# Side-chain swaps in a minibinder against a bacterial DnaA domain protein

The starting design is an 82-residue minibinder that lays two of its helices against a largely hydrophobic face of its target, a bacterial protein containing the C-terminal domain of the chromosomal replication initiator DnaA.

Target sequence: MKWFVPISTIPSIIHYLASELTEDVRQLESALIGVTAKSILLGEPIDLKLAESVTKNIIHQWKNITIDVIKNMVCKNYNISISDIVSSSRKKSIVRPRQIAIYLSRRYTDNSLQAIGRSFNRYHATALHSIGTIEQELKEKSPLQKHMEFFCQKLESGKF

Starting design: MSRAERRRREERELVEELFYEFLLENLGRMVRVYARSPEREKPRVLREIERRLREMQGAESVREYERAKRRFERLMERLERR

The predicted pose of the binder on its target:
Amino acid sequence: MKWFVPISTIPSIIHYLASELTEDVRQLESALIGVTAKSILLGEPIDLKLAESVTKNIIHQWKNITIDVIKNMVCKNYNISISDIVSSSRKKSIVRPRQIAIYLSRRYTDNSLQAIGRSFNRYHATALHSIGTIEQELKEKSPLQKHMEFFCQKLESGKF
Amino acid sequence: MSRAERRRREERELVEELFYEFLLENLGRMVRVYARSPEREKPRVLREIERRLREMQGAESVREYERAKRRFERLMERLERR
């Protein structure tokens, strides 16, 4: 069997993958797996076209993530209602899931802080504070790390 | 075709297969090394990677291929230490 690899395209592939996906390690890892799988399993050549195709599919899958998807996923996991998560309640059982949902909305959607705030009946300053609280807790190696990993995996896999 | 010509053809085909498998195994490594390089050095890193890949693909024997692959490995180890 003759194997052909257009060597002149490999630097372009390296540059493309590094520039498009290095802000999120999970997207880059998915793209590398995707390129490998398509080349081995489907017999497609390793070139820039293959890399672009894989990358665009991954980015497109993330565009299906909306604030409403995130609300529903978090509410289901914590067994609270949509009305609870957007309410003015200060109960920890409600505030904590709300903060998580706001953080995920910032991470996985392209909505502004103002739009995210409005979706949770909050001013953007309150949404920013919620994000900061979650970010700080993730740095402290809290139980939140495992819960956050679970949510991230569900959103990134499209199993929501 | 002579016996020597058949052996050379078979060896070149083996090198092509080895190089394809190498690319699948090392694409991620090359991307990560490039991404971590300082922006000023990135064009040089790409040129050095490309040169090593061309040496491997252009090998006419397995021995020549393995020598080129060792040069690639030394480049990667140097870049990974940064």

Nothing here was measured in the laboratory: all structures and binding effects are computed predictions.

The binder's first helix runs from the target's N-terminal loop, around W3 and V5, across to its helical residues I14, H15 and A18. The second helix lies along the target's I7, I10 and P11 and also reaches that loop. Each variant carries one swap in the binder and is compared with the template, meaning the best design so far.

## E16->L

Q: Binder E16 only grazes target K2 and W3. What does leucine do here?

A: Predicted binding is greatly improved, and this variant becomes the template. L16 only brushes target W3 and F4, but other contacts appear: binder F19 with target V5, binder L23 with target I10, and binder Q57 with target F4. Removing a charge may let the hydrophobic loop settle closer.

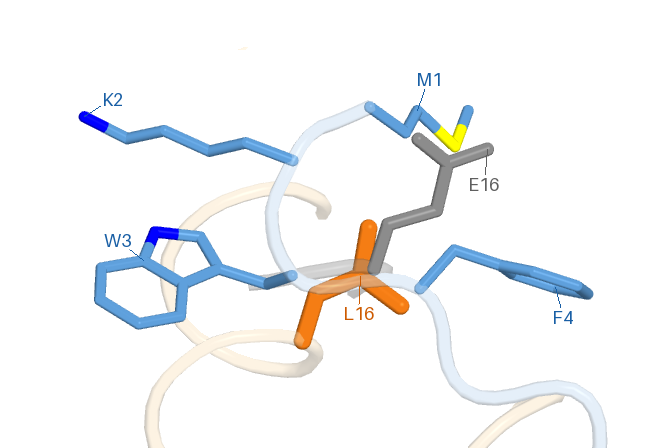
E16->L beside target M1, K2, W3 and F4, with the old side chain gray, the new one orange and target residues blue, as in all the close-ups. Here and below, any dashes link polar atoms that lie close in one sampled model; only those that persist from model to model count as bonds in the text.

## E50->S

Q: Binder E50, on the second helix, rests against target P11. How does the smaller serine compare?

A: It scores far below the template. S50 hardly reaches P11, and binder F19 and Q57 lose their packing against target V5. Glutamate's carbon stem probably covers the proline ring in a way that a short side chain cannot.

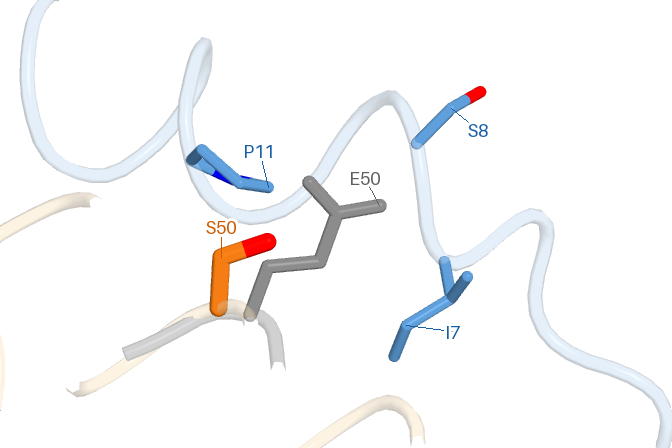
E50->S near target I7, S8 and P11.

## L27->F

Q: Binder L27 sits among target I13, L17 and L32. What follows from an aromatic ring here?

A: Predicted affinity decreases. F27 keeps those partners and adds target V35 and I46, while binder Y20 gains a hydrogen bond to the target's E44 backbone and binder V31 meets target L32. However, binder Y20, L23 and M30 lose target I46, I10 and I14, respectively. The ring seems to make room at its neighbors' expense.

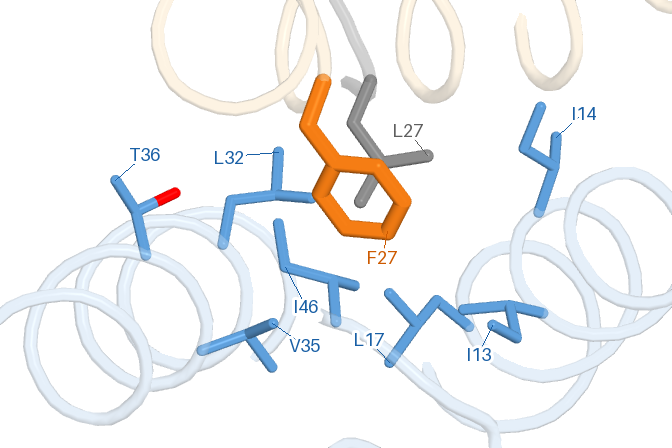
L27->F among target I13, L17, L32, V35 and I46.

## V31->F

Q: Binder V31 nestles between target I14, L17, A18 and L28. How does phenylalanine fare?

A: The variant ranks far worse. The prediction gives no reliable bound arrangement, so new contacts cannot be described. A rigid ring is probably too large for this hollow.

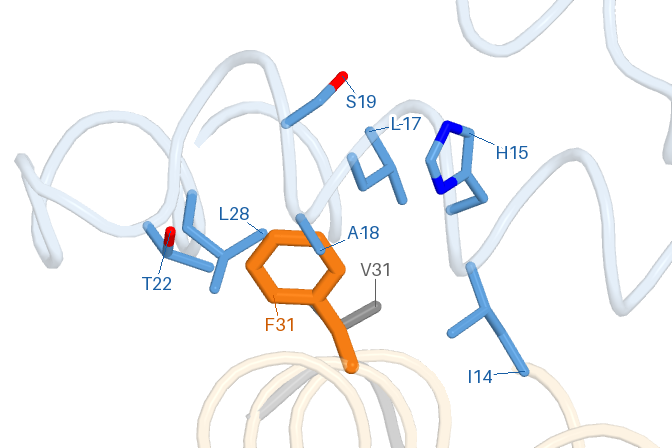
V31->F, laid onto the earlier design's pose, with target I14, L17, A18 and L28.

## E50->A

Q: Binder E50 leans on target P11. What happens with alanine, which is small and nonpolar?

A: This is a much poorer predicted binder. A50 only skims target I7 and P11, and binder F19 and L23 lose target V5 and I10, respectively. Serine and alanine both fall short, which suggests that reach matters, although neither swap separates length from charge.

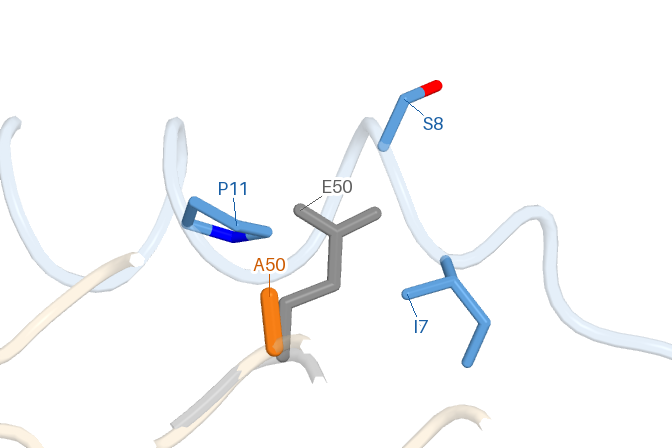
E50->A near target I7, S8 and P11.

## Y20->F

Q: Binder Y20 contacts target W3, V5 and I46 and hydrogen-bonds to target S39. What is the effect of removing its hydroxyl?

A: Predicted binding is reduced. F20 retains only W3, and binder L27 loses target I13. The hydrogen bond likely holds the ring where it can bridge the target's N-terminal loop and the region around S39.

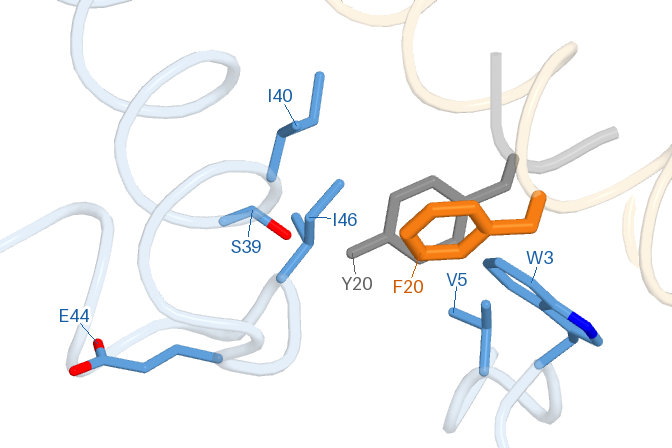
Y20->F with target W3, V5, S39 and I46.

## Q57->M

Q: Binder Q57 lies against target F4, V5 and I7 and hydrogen-bonds to the V5 backbone. How does methionine compare?

A: The variant scores far below the template, and its placement on the target is uncertain. Methionine is similar in size but lacks the amide, so the likely cost is that backbone hydrogen bond.

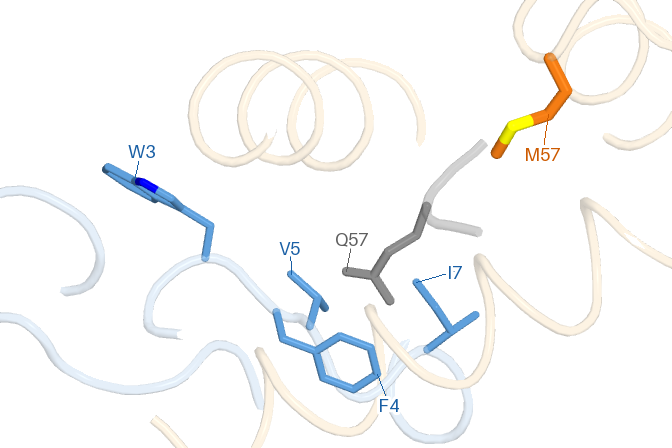
Q57->M, laid onto the earlier design's pose, beside target F4, V5 and I7.

## V31->I

Q: Binder V31 touches target I14, L17, A18 and L28. What does one more carbon do?

A: Predicted affinity increases, and I31 joins L16 in the template. The partners stay the same, so isoleucine probably fills the hollow more snugly. There appears to be room for a methyl group but not for phenylalanine's ring.

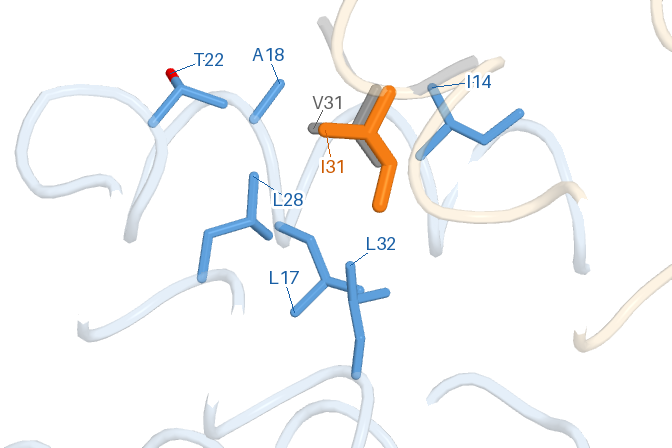
V31->I among target I14, L17, A18 and L28.

## E17->L

Q: Binder E17 lies against target W3. How does leucine do beside this tryptophan?

A: The variant ranks worse. The new leucine still touches W3, and the contacts do not explain the drop. A long side chain with a polar tip may suit this spot, which is possibly partly exposed to water.

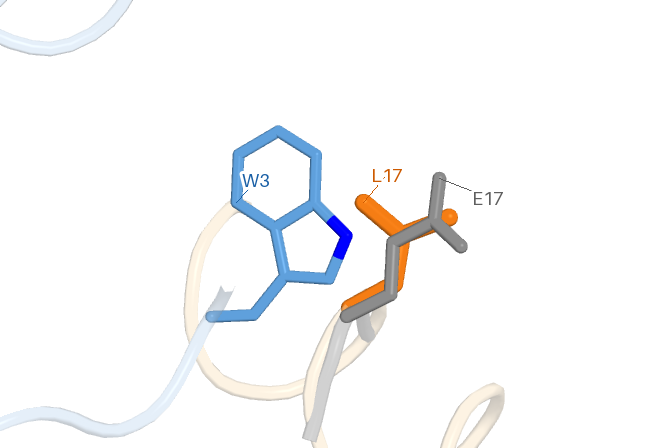
E17->L beside target W3.

## Q57->R

Q: Binder Q57 meets target F4, V5 and I7 and bonds to the V5 backbone. What about arginine, which can donate hydrogen bonds?

A: Predicted binding is sharply reduced, and no dependable model of the complex emerges. Arginine is longer and charged, and probably cannot reproduce the amide's fit against the loop.

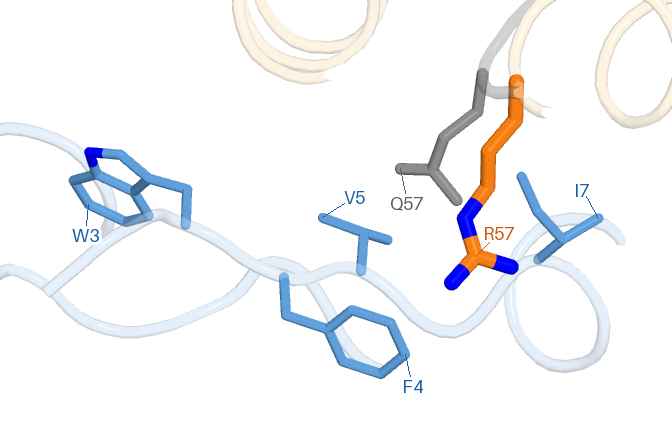
Q57->R beside target F4, V5 and I7.

## L16->Y

Q: Binder L16 makes only glancing contact with target W3 and F4. What does tyrosine bring?

A: It makes a far poorer predicted binder. Yet Y16 presses against both residues and hydrogen-bonds to their backbone, so the contacts alone do not account for the result. Perhaps the loop favors a modest nonpolar neighbor over either a charge or a bulky ring.

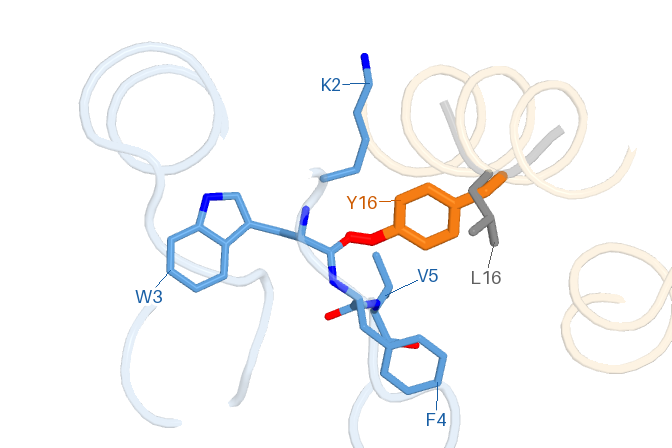
L16->Y with target K2, W3, F4 and V5.

## L24->Y

Q: Binder L24 sits against target S39, I40 and I46. How does the larger tyrosine fare?

A: It ranks far worse than the template, and the binder cannot be placed with confidence. The ring may crowd this patch or push its hydroxyl into nonpolar surroundings.

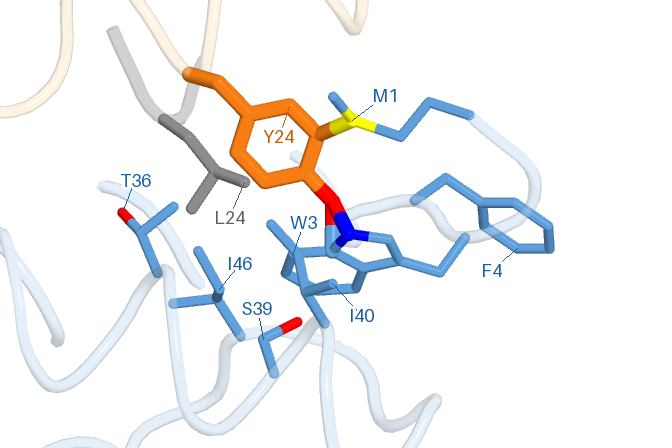
L24->Y near target T36, S39, I40 and I46.

## L23->M

Q: Binder L23 touches target V5 and I10. What changes with unbranched methionine?

A: Predicted affinity decreases. M23 keeps both partners, so the contacts offer no clear cause. Methionine's extra flexibility may carry a cost in this template.

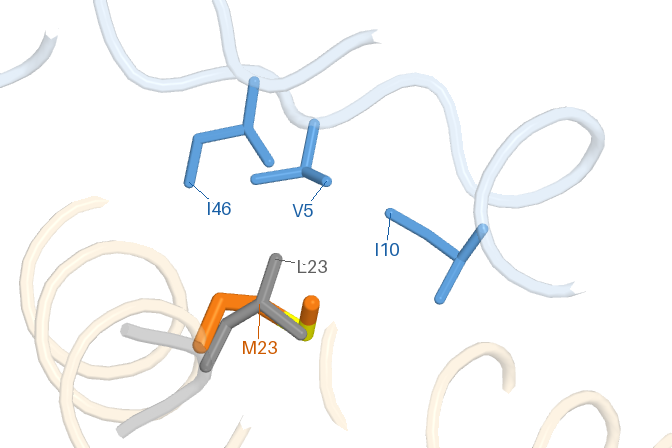
L23->M with target V5, I10 and I46.

## E21->W

Q: Binder E21 has no consistent contact with the target. What does tryptophan do in its place?

A: The variant scores above the template, so W21 is carried forward with L16 and I31. The new ring lies on target I40, and binder L16 now meets target M1. Tryptophan probably extends the interface by covering nonpolar surface at its rim.

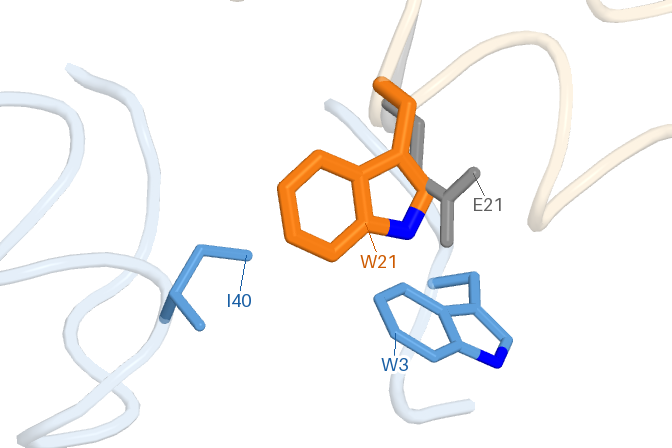
E21->W near target W3 and I40.

## Q57->E

Q: Binder Q57 contacts target F4, V5 and I7, with its hydrogen bond to the V5 backbone. How does glutamate, of nearly the same shape, compare?

A: Predicted affinity decreases steeply. E57 keeps only I7, the hydrogen bond is gone, and binder Y20 loses its packing against target S39 and I40. Together with the methionine and arginine results, this points to a need for a neutral amide at just this reach.

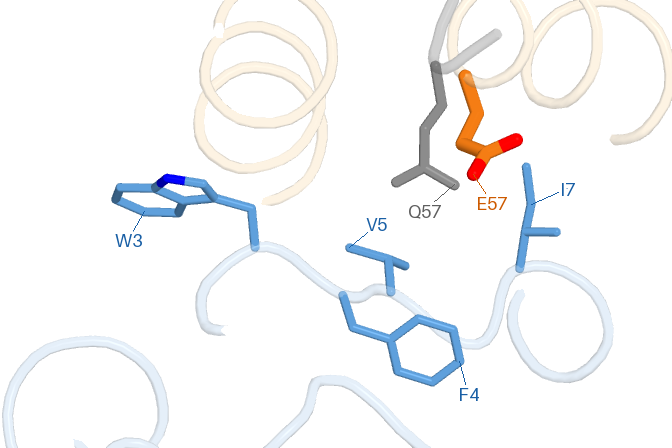
Q57->E beside target F4, V5 and I7.

## L23->M alongside W21

Q: In the current template, binder L23 touches target I46 as well as V5 and I10. How does methionine fare in this setting?

A: Predicted binding is essentially unchanged, and the template keeps leucine. M23 holds V5 and I10 but not I46. Binder L16 trades target M1 for W3, while binder Y20 gains target M1 and F4. These shifts may offset the earlier cost, but methionine brings no advantage in either setting.

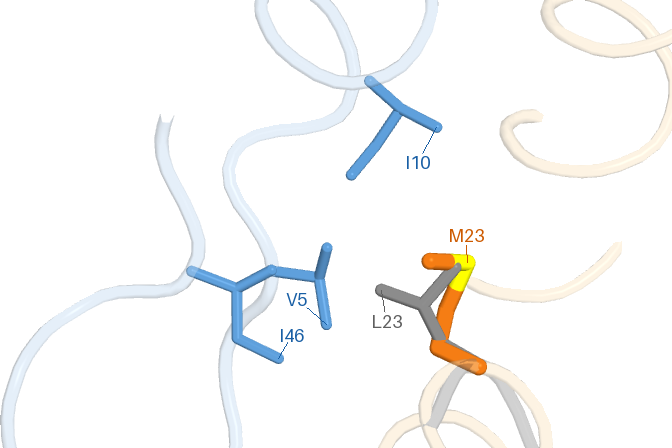
L23->M with target V5, I10 and I46.

## E17->R

Q: Binder E17 rests on target W3. What does reversing its charge do?

A: The variant ranks about level with the template, which keeps glutamate. R17 still lies against W3, while binder L16 loses target M1. Since leucine did worse in an earlier template, a long, polar-tipped side chain seems to matter more than the sign of its charge.

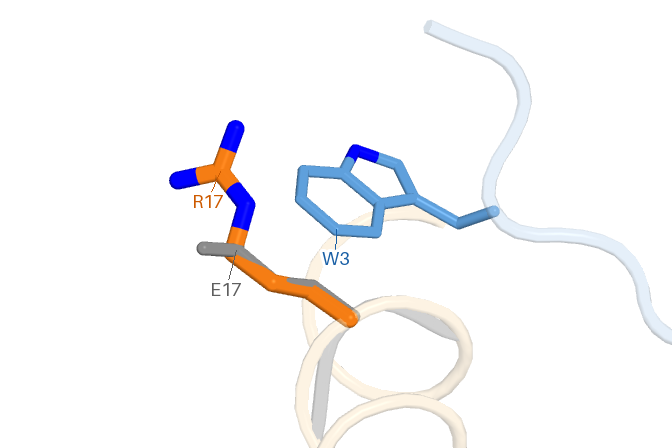
E17->R beside target W3.

## The resulting design

The best design overall carries E16->L, V31->I and E21->W. It is a far better predicted binder than the start, and its interface is modelled with confidence.

Final design: MSRAERRRREERELVLELFYWFLLENLGRMIRVYARSPEREKPRVLREIERRLREMQGAESVREYERAKRRFERLMERLERR

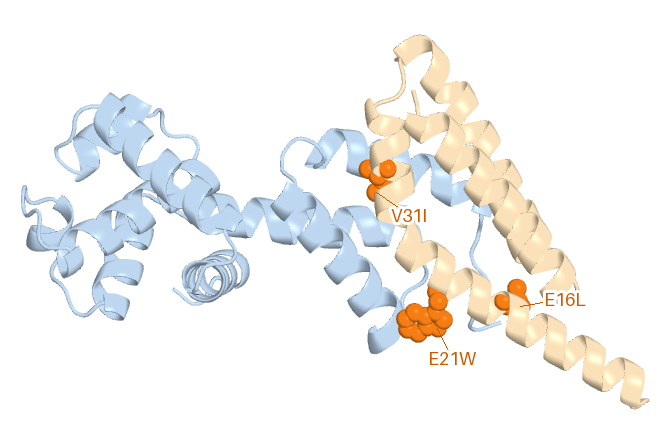
The whole final complex, with the target pale blue, the binder pale orange and the side chains that differ from the start as orange spheres.

## What this target wants from a binder

The predictions favor a closely fitted aliphatic core: binder L23 against target V5 and I10, L24 against target I40 and I46, L27 against target I13 and L32, and I31 in the hollow lined by target I14, L17, A18 and L28. Aromatic rings at binder positions 24, 27 and 31 are best avoided.

They also favor two polar anchors on the binder, Y20 bonded to target S39 and Q57 bonded to the target's V5 backbone. Even close relatives of these residues reduce predicted binding. Binder position 50 does better with glutamate covering target P11 than with a short side chain. Binder F19, M30, Y34, L46, L53 and R54 also contact the target, with Y34 hydrogen-bonding to target H15, but their preferences are untested.

Around the edge, the predictions favor leucine over glutamate or tyrosine at binder position 16, a long charged residue over leucine at 17, and tryptophan at 21 to cover target I40. Extra contacts alone are a poor guide: the favored side chains fit the available space while preserving their neighbors' packing and both anchors.